# Designing a minibinder against a STAS domain-containing protein

The target is a STAS domain-containing protein from Planctomycetia.

Target sequence: MLNVQTVGSVNVIKVRSALQDECLANARKTVQDCLDKRRFWLILNLHDCPLINSQGLEFIVDSQQDCLARGGRLVVAEPQPLTSEILGVTGIDEQVAVYRDMRGALSDFAR

Starting minibinder sequence: SEEVEEIFEFLKGLIKERIDPRKNRFAKEFKKKYGKKLRKVRDSNLSEEEKLEELFFGGAVFGMMLEDEEDKKELKKFMDKKKKEVYN

Modelled complex:
């Protein structure tokens, strides 16, 4: 359901199921664990995430705000077409950077 | 064109009546941006097939944005009926 991989200073959180219910609860805990360990540079990879409900969208925005408050940031990578559309029409992609691939997302943190 | 208008008006109705800012904190921005996108599709030079494809994709977008399960079922029923009329 969730997988965390460290790439240099960045934690990559890969969501492997719909970002709702139990998966969402686990995602919230995963982000909190990262923040507790002072890992404030996060990529949320949504390649294998087929659905996001409104609470999942809140999670993305709130997690980015939590990272920003600590001098880091969260970005989204590889959203599926429907998810990409949702991020656009909700305005979330104006607040949270969204990348089509991991190369772009990792490059964001090298700047 | 008659099918495009019917689907557009159905989705416009959902935006107006069922995307509720008290239940979904993204509702205001969604209404603004997606309402504009749907009107652009309706008024575009796209073929009827392309317009229908955009509106059916809109059904999936609305499915993710609706909070009420009964509203989701109504949307699915409407869209399945329209897909059957267009493709069967």

All structures and binding outcomes here are computed predictions, not measurements.

## Trial 1: F26L+Y34M

In the computed comparison with the starting design, F26L+Y34M is predicted to strengthen binding. Both positions lie in the binder's second helix. Phe26 rests against the target's Leu57, Glu58, Val61, Thr90 and Ile92, and the smaller leucine gives up Val61 and Thr90. Met34 touches target Val89, as Tyr34 does.

Elsewhere, binder Arg25 adds a salt bridge to target Glu58, and binder Phe30 reaches target Thr90. This trial alone cannot divide the credit between the mutations. The double mutant becomes the incumbent, the design to beat.

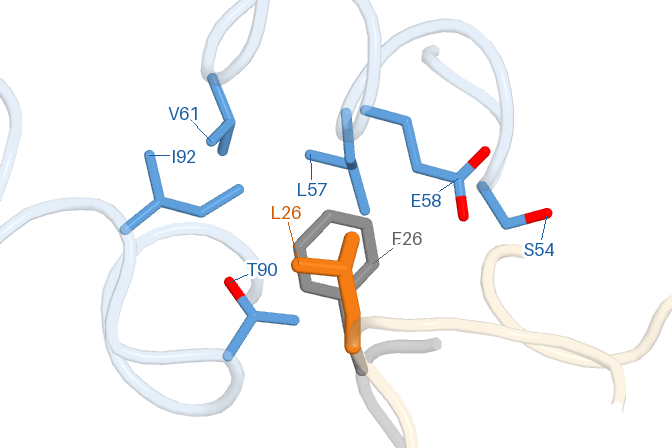
Close-up of F26L near target Leu57, Glu58, Val61, Thr90 and Ile92, with the old side chain in gray, the new one in orange and target residues in blue. Throughout, dashed lines are the polar contacts of just the one model drawn; the text goes by what most predictions agree on, which may be fewer bonds.

## Trial 2: R25Q+M64Q

R25Q+M64Q seems, in the prediction, to leave affinity about intact. Arg25, in a binder loop, forms salt bridges with target Glu58 and Asp62, whereas neutral Gln25 makes no lasting contact. In the third helix, Gln64 retains methionine's contacts with target Leu51 and Ile86 but loses Leu82.

Binder Asn24 gains a hydrogen bond to target Glu58, and binder Glu29 is no longer close to the like-charged target Glu94. These shifts may offset the lost bridges, or one mutation may compensate for the other. The incumbent stays.

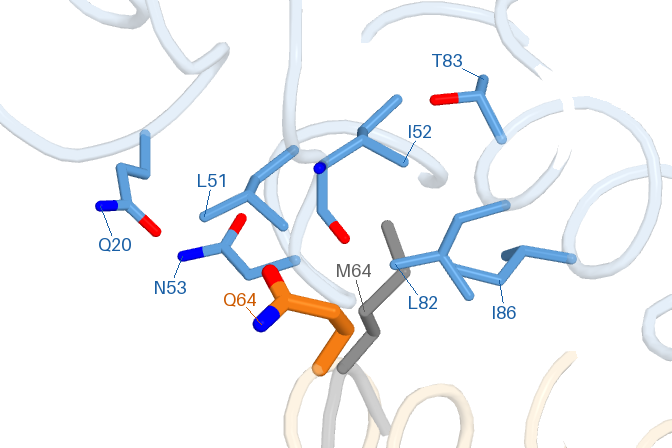
Close-up of M64Q with target Leu51, Ile52, Leu82 and Ile86.

## Trial 3: R25K

R25K in the binder is predicted to weaken binding sharply. Lysine preserves the positive charge, the salt bridge to target Asp62 and some contact with Glu58, but the bridge to Glu58 goes. Binder Met65 also loses target Ile86.

Arginine's broad guanidinium group can span neighboring carboxylates more readily than lysine's amine. Still, the contacts do not explain so large a drop, since the Gln25 double mutant loses both bridges at little predicted cost. Arg25 is kept.

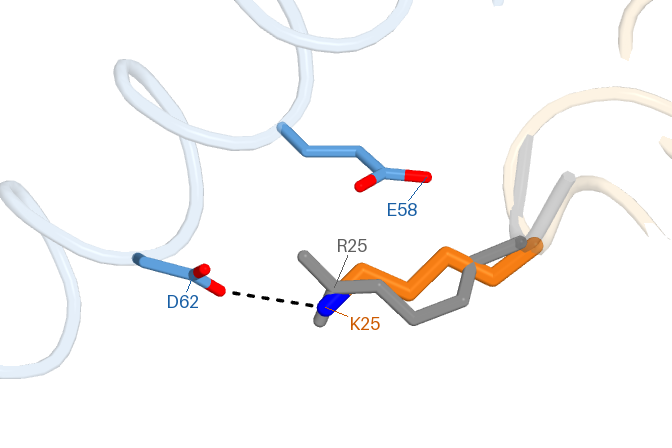
Close-up of R25K with target Glu58 and Asp62.

## Trial 4: E29R

Bearing the E29R substitution, the binder is expected to bind the target less strongly. Glu29, in the second helix, lies against target Thr90 and near target Glu94, so reversing its charge removes a possible repulsion. Yet Arg29 forms no salt bridge with Glu94 and only grazes the target's Val89, Thr90, Gly91 and Gln95. Binder Phe30 loses Thr90 too.

The looser fit around Thr90 probably outweighs any electrostatic benefit, and Glu29 remains.

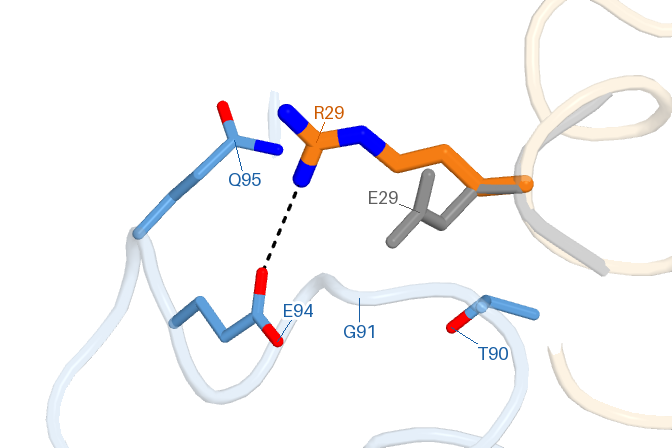
Close-up of E29R with target Thr90, Gly91, Glu94 and Gln95.

## Trial 5: M34L

With M34L, predicted affinity for the target worsens greatly. Met34 sits against target Val89, which leucine only brushes. Meanwhile, binder Met65 trades target Ile86 for Leu57.

Leucine is hydrophobic too, but it is branched and has less reach than either methionine or the original tyrosine. Position 34 therefore seems to need enough length to meet Val89. The incumbent keeps Met34.

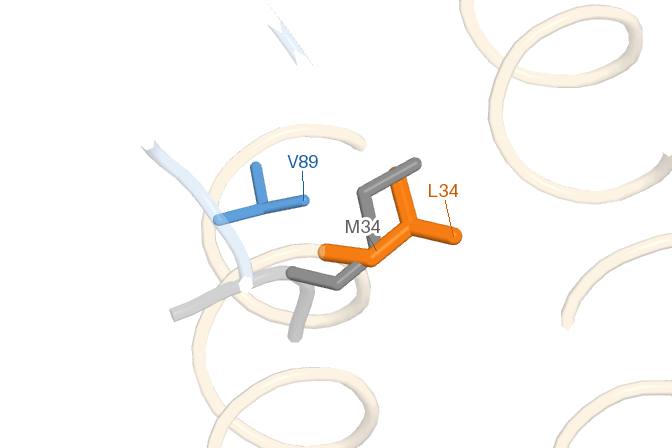
Close-up of M34L with target Val89.

## Trial 6: M65V

The M65V variant is predicted to lose much of its affinity. From the third helix, Met65 extends to target Ile86 and Thr90. Valine reaches neither and makes only a glancing contact with target Ser54. Binder Arg25 also loses its hold on target Glu58, salt bridge included.

A short side chain likely leaves this largely nonpolar surface uncovered, and valine's beta branch is less suited to a helix. Met65 stays.

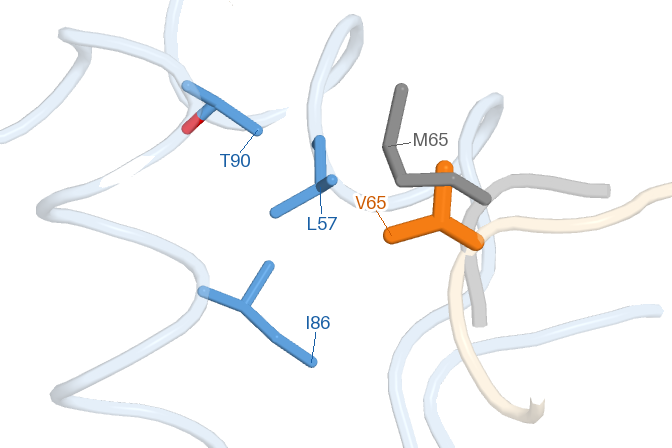
Close-up of M65V with target Leu57, Ile86 and Thr90.

## Trial 7: R25H

In the calculations, R25H is predicted to weaken binding considerably. Histidine is shorter than arginine and mostly uncharged at neutral pH. It loses the salt bridges to target Glu58 and Asp62 and has only a faint contact with target Gln95.

A new backbone hydrogen bond between binder Phe30 and target Val89 does not rescue the design. Lost charge pairing plausibly contributes, though the Gln25 double mutant warns against treating it as the whole explanation. The incumbent is unchanged.

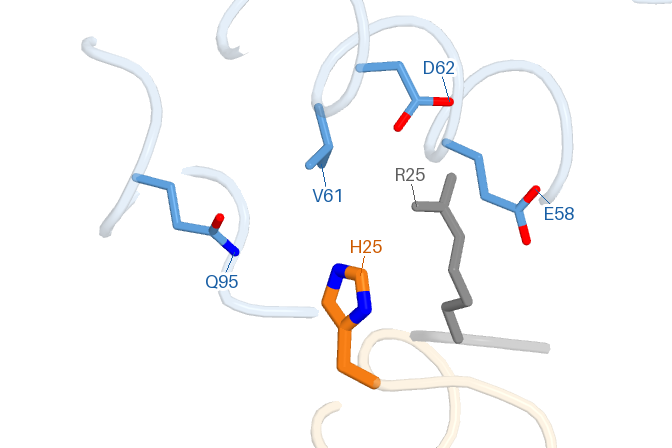
Close-up of R25H with target Glu58, Val61, Asp62 and Gln95.

## Trial 8: L26F

L26F seems to enhance predicted affinity. Restoring phenylalanine keeps the contacts with target Leu57, Glu58 and Ile92 and recovers Val61 and Thr90. The broad ring probably covers this mostly hydrophobic patch better, enough to outweigh losing binder Arg25's bridge to target Glu58 and binder Phe30's contact with target Thr90.

This design becomes the incumbent. It differs from the start only by Y34M, so that mutation is beneficial by itself in these predictions, and F26L appears to be a handicap in trial 1. The contacts do not show why methionine beats tyrosine, as both touch target Val89.

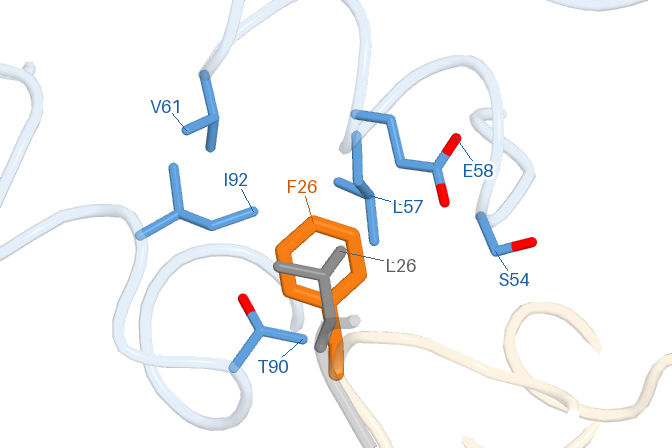
Close-up of L26F with target Leu57, Glu58, Val61, Thr90 and Ile92.

## Trial 9: A60L

A60L in the binder leaves predicted binding about as it is. Ala60, in the third helix, touches target Leu82, and the larger leucine finds no additional partner. Its neighbor, binder Val61, loses target Ile86. Extra hydrophobic bulk apparently buys nothing here, and Ala60 is retained.

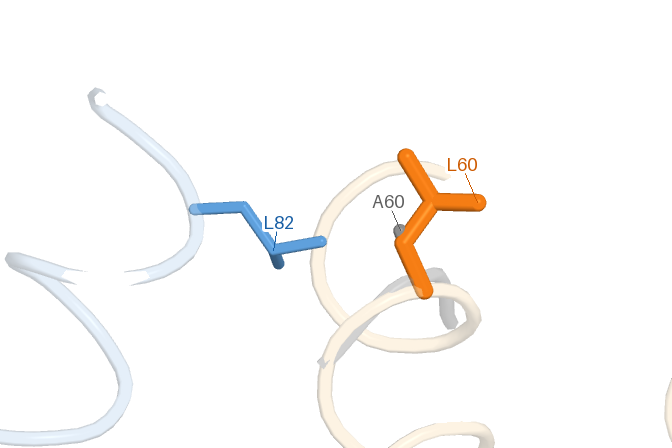
Close-up of A60L with target Leu82.

## Trial 10: M64W

Bearing M64W, the binder is predicted to bind less strongly. Met64 lies against the target's Leu51, Ile52, Leu82 and Ile86. Tryptophan keeps Ile86, reaches Leu57 and Thr90, and makes a hydrogen bond to the backbone of Ile52. Binder Phe30 also gains a backbone hydrogen bond with target Val89.

However, position 64 loses Leu51 and Leu82, and other contacts disappear: binder Phe26 with target Val61, binder Ala60 with target Leu82, and binder Val61 with target Ile86. The bulky indole seems to make room for itself at its neighbors' expense. The incumbent stays.

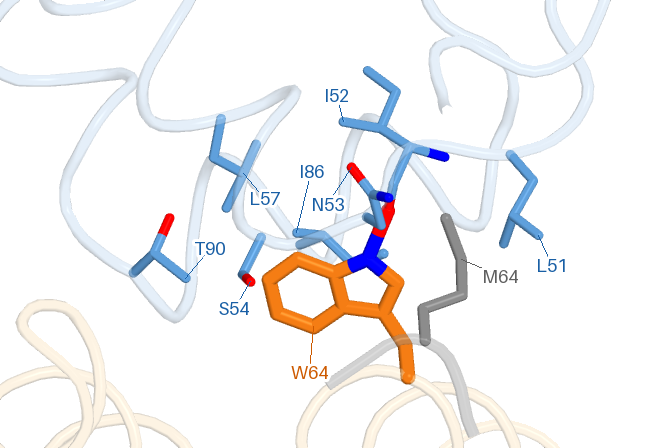
Close-up of M64W with target Leu51, Ile52, Leu57, Ile86 and Thr90.

## Trial 11: F26N

With F26N, computed affinity worsens drastically. The variant cannot be placed reliably on the target, so its contacts are unknown. Small, polar asparagine is presumably a poor replacement for a ring that covers the target's Leu57, Val61 and Ile92. Together with the leucine result, this suggests that both size and hydrophobicity matter at position 26. Phe26 is kept.

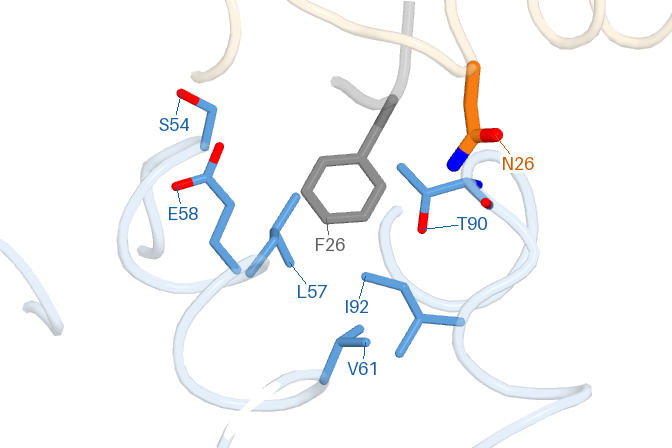
Close-up of F26N, with the variant laid onto the earlier design's pose, near target Leu57, Glu58, Val61, Thr90 and Ile92.

## Trial 12: A60D

The A60D variant is expected to keep roughly the same affinity. Aspartate touches target Leu82 as alanine does, and binder Val61 again loses target Ile86.

Burying a charge is usually costly, so tolerance of both aspartate and leucine suggests that position 60 is partly exposed at the edge of the interface. With no gain, Ala60 stays.

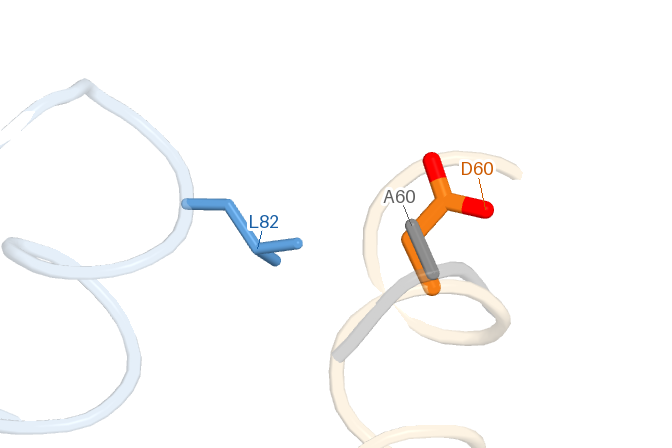
Close-up of A60D with target Leu82.

## Trial 13: F26M+V61A

In the computed comparison, F26M+V61A is predicted to weaken binding severely. Met26, like leucine before it, contacts target Leu57, Glu58 and Ile92 but misses target Val61 and Thr90. In the third helix, binder Val61 meets target Leu82, Glu85 and Ile86, while alanine retains only Ile86.

Binder Arg25 regains its bridge to target Glu58, but the design still falls behind. Both mutations thin the hydrophobic contact, a likely cause, although their shares cannot be separated. Neither is carried forward.

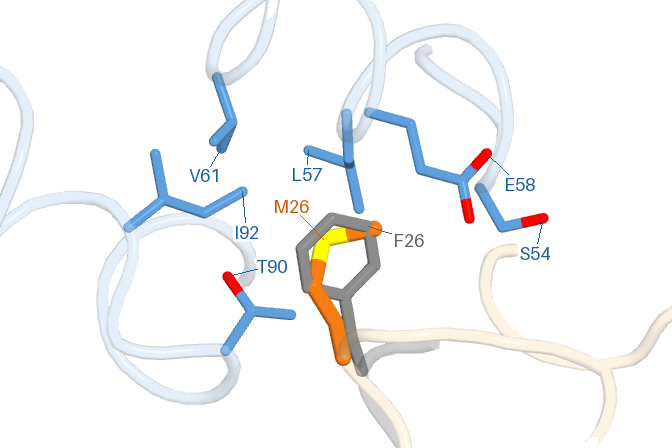
Close-up of F26M with target Leu57, Glu58, Val61, Thr90 and Ile92.

## Trial 14: R25Y

R25Y seems to diminish predicted affinity greatly. Arg25 lies along target Glu58 and pairs with Asp62, whereas tyrosine settles on no target residue. As with histidine, binder Phe30 gains a backbone hydrogen bond to target Val89 without rescuing the design.

An uncharged ring appears ill suited to this acidic site, though the lost salt bridge may be only part of the reason. Arg25 remains.

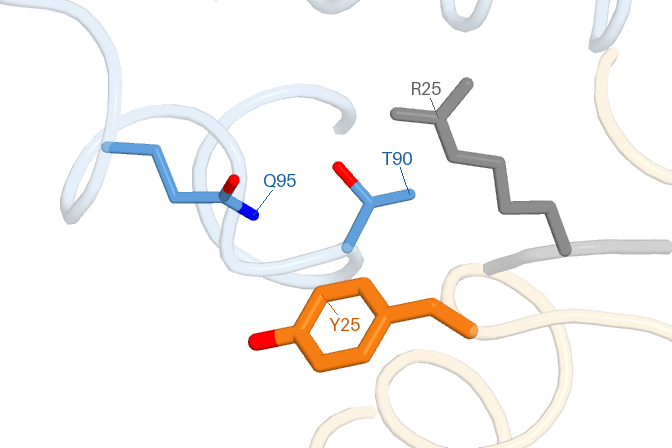
Close-up of R25Y, with the old binder laid onto the new pose, near target Thr90 and Gln95.

## Trial 15: M64S

M64S in the binder is predicted to strengthen binding. Serine gives up methionine's nonpolar contacts with target Leu51, Ile52 and Leu82 but still touches Ile86. It forms a hydrogen bond to the backbone of Ile52, in a target loop, and its own backbone bonds to that of target Ser54.

Tryptophan also bonds to Ile52, so that interaction alone is not enough. The likely advantage is that a small polar residue lets the two backbones meet without crowding the neighbors. This variant becomes the incumbent, carrying Y34M+M64S.

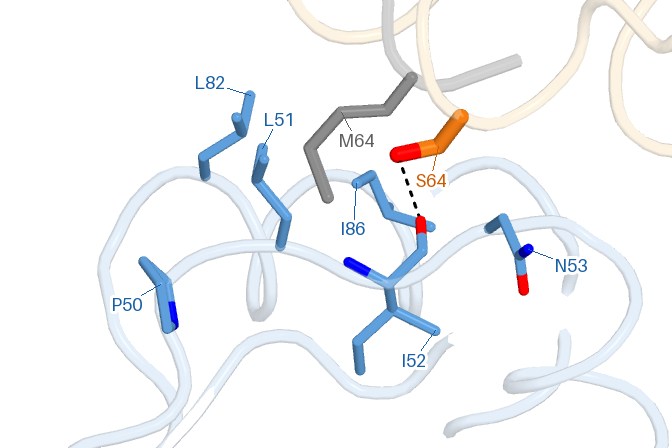
Close-up of M64S with target Leu51, Ile52, Asn53, Leu82 and Ile86.

## Trial 16: F30Y+E67R

Bearing F30Y+E67R, the binder is expected to bind far less strongly. Tyr30, in the second helix, keeps phenylalanine's contact with target Val89 and adds a backbone hydrogen bond to it. Arg67, in a loop, keeps glutamate's hydrogen bond to target Ser54, touches Gln55 and forms a salt bridge with Glu58.

Against these gains, binder Ser64 loses its hydrogen bond to target Ile52. That loss may matter, but the contacts do not readily account for so large a decline, and neither mutation can be singled out. The incumbent stays.

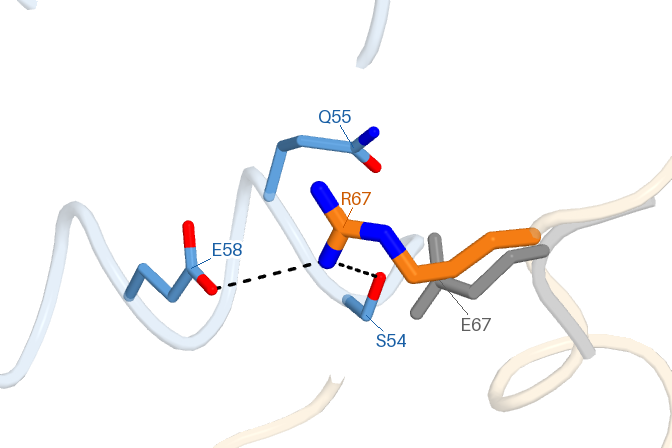
Close-up of E67R with target Ser54, Gln55 and Glu58.

## Trial 17: F26I+M65Q

With F26I+M65Q, predicted affinity falls steeply, and no trustworthy arrangement of the complex emerges. In the incumbent, Phe26 covers the patch around target Leu57 and Ile92, and both it and binder Met65 touch target Thr90.

Isoleucine is smaller than phenylalanine and glutamine is more polar than methionine, so either could undermine this region. Their effects are not separable, and both are discarded.

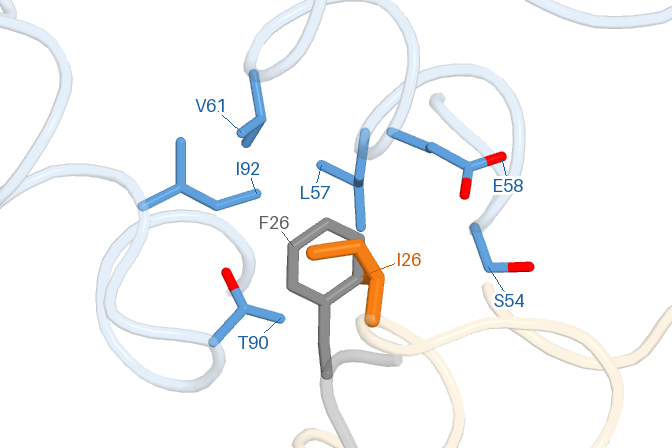
Close-up of F26I with target Leu57, Glu58, Val61, Thr90 and Ile92.

## Trial 18: F30E

The F30E variant is predicted to suffer a large loss of affinity, and its position on the target is too uncertain to read contacts from. Phe30 lies against target Val89. Glutamate would put a charge on that nonpolar surface, probably at a cost in shedding water, and might also disturb the binder's own packing. Phe30 is retained.

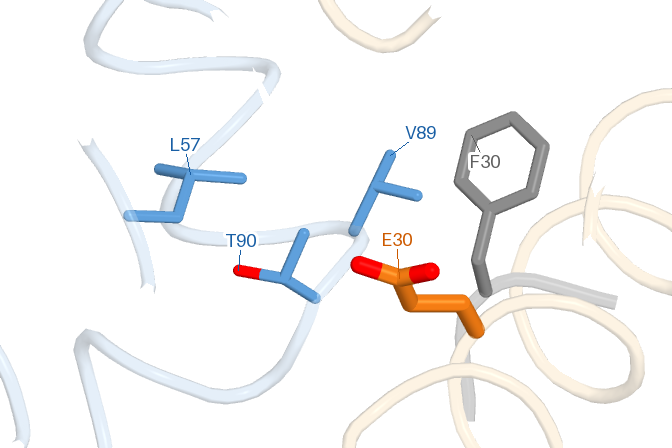
Close-up of F30E with target Leu57, Val89 and Thr90.

## The resulting design

The best design overall is that of trial 15, the starting sequence with Y34M+M64S. It is predicted to bind far better than the start, and its interface is modelled with confidence.

Final sequence: SEEVEEIFEFLKGLIKERIDPRKNRFAKEFKKKMGKKLRKVRDSNLSEEEKLEELFFGGAVFGSMLEDEEDKKELKKFMDKKKKEVYN

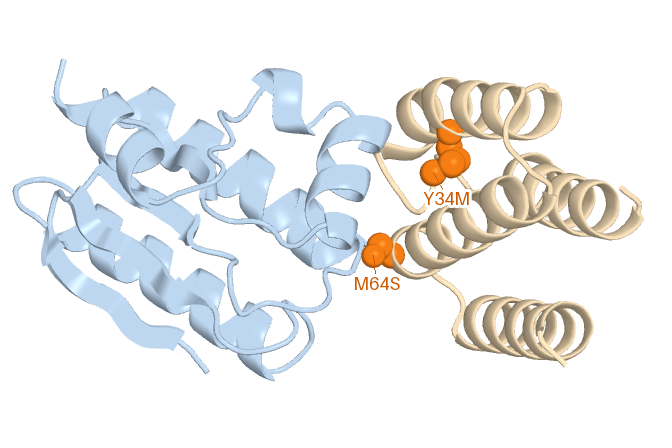
The whole final complex, with the target in pale blue, the binder in pale orange and the side chains changed by Y34M+M64S as orange spheres.

## What this target wants from a binder

The predictions favor broad hydrophobic coverage of the target's helices. Binder position 26 does best with phenylalanine over the patch formed by target Leu57, Val61, Thr90 and Ile92. Target Val89 is best met by phenylalanine at binder position 30 and a long, flexible methionine at 34, and target Thr90 by methionine at 65. Binder Val61 covers target Leu82 and Ile86, though it is never mutated alone. Position 64 favors a small polar side chain, serine, close to the target backbone at Ile52 and Ser54.

Among the charged positions, the predictions favor arginine at 25, facing target Glu58 and Asp62. Lysine, histidine and tyrosine fare badly there, and glutamine is seen to be tolerated only alongside M64Q. Glutamate beats arginine at 29 despite the nearby target Glu94. Binder Lys33 and Lys37 pair with target Glu94 and Glu85 respectively, but their importance is untested. Position 60 accepts alanine, leucine or aspartate about equally.

The changes to avoid, on these predictions, are smaller or polar residues at 26, a negative charge at 30, shorter branched side chains at 34 or 65, and a bulky ring at 64. An added salt bridge or hydrogen bond is not enough by itself when it comes at the expense of the existing fit.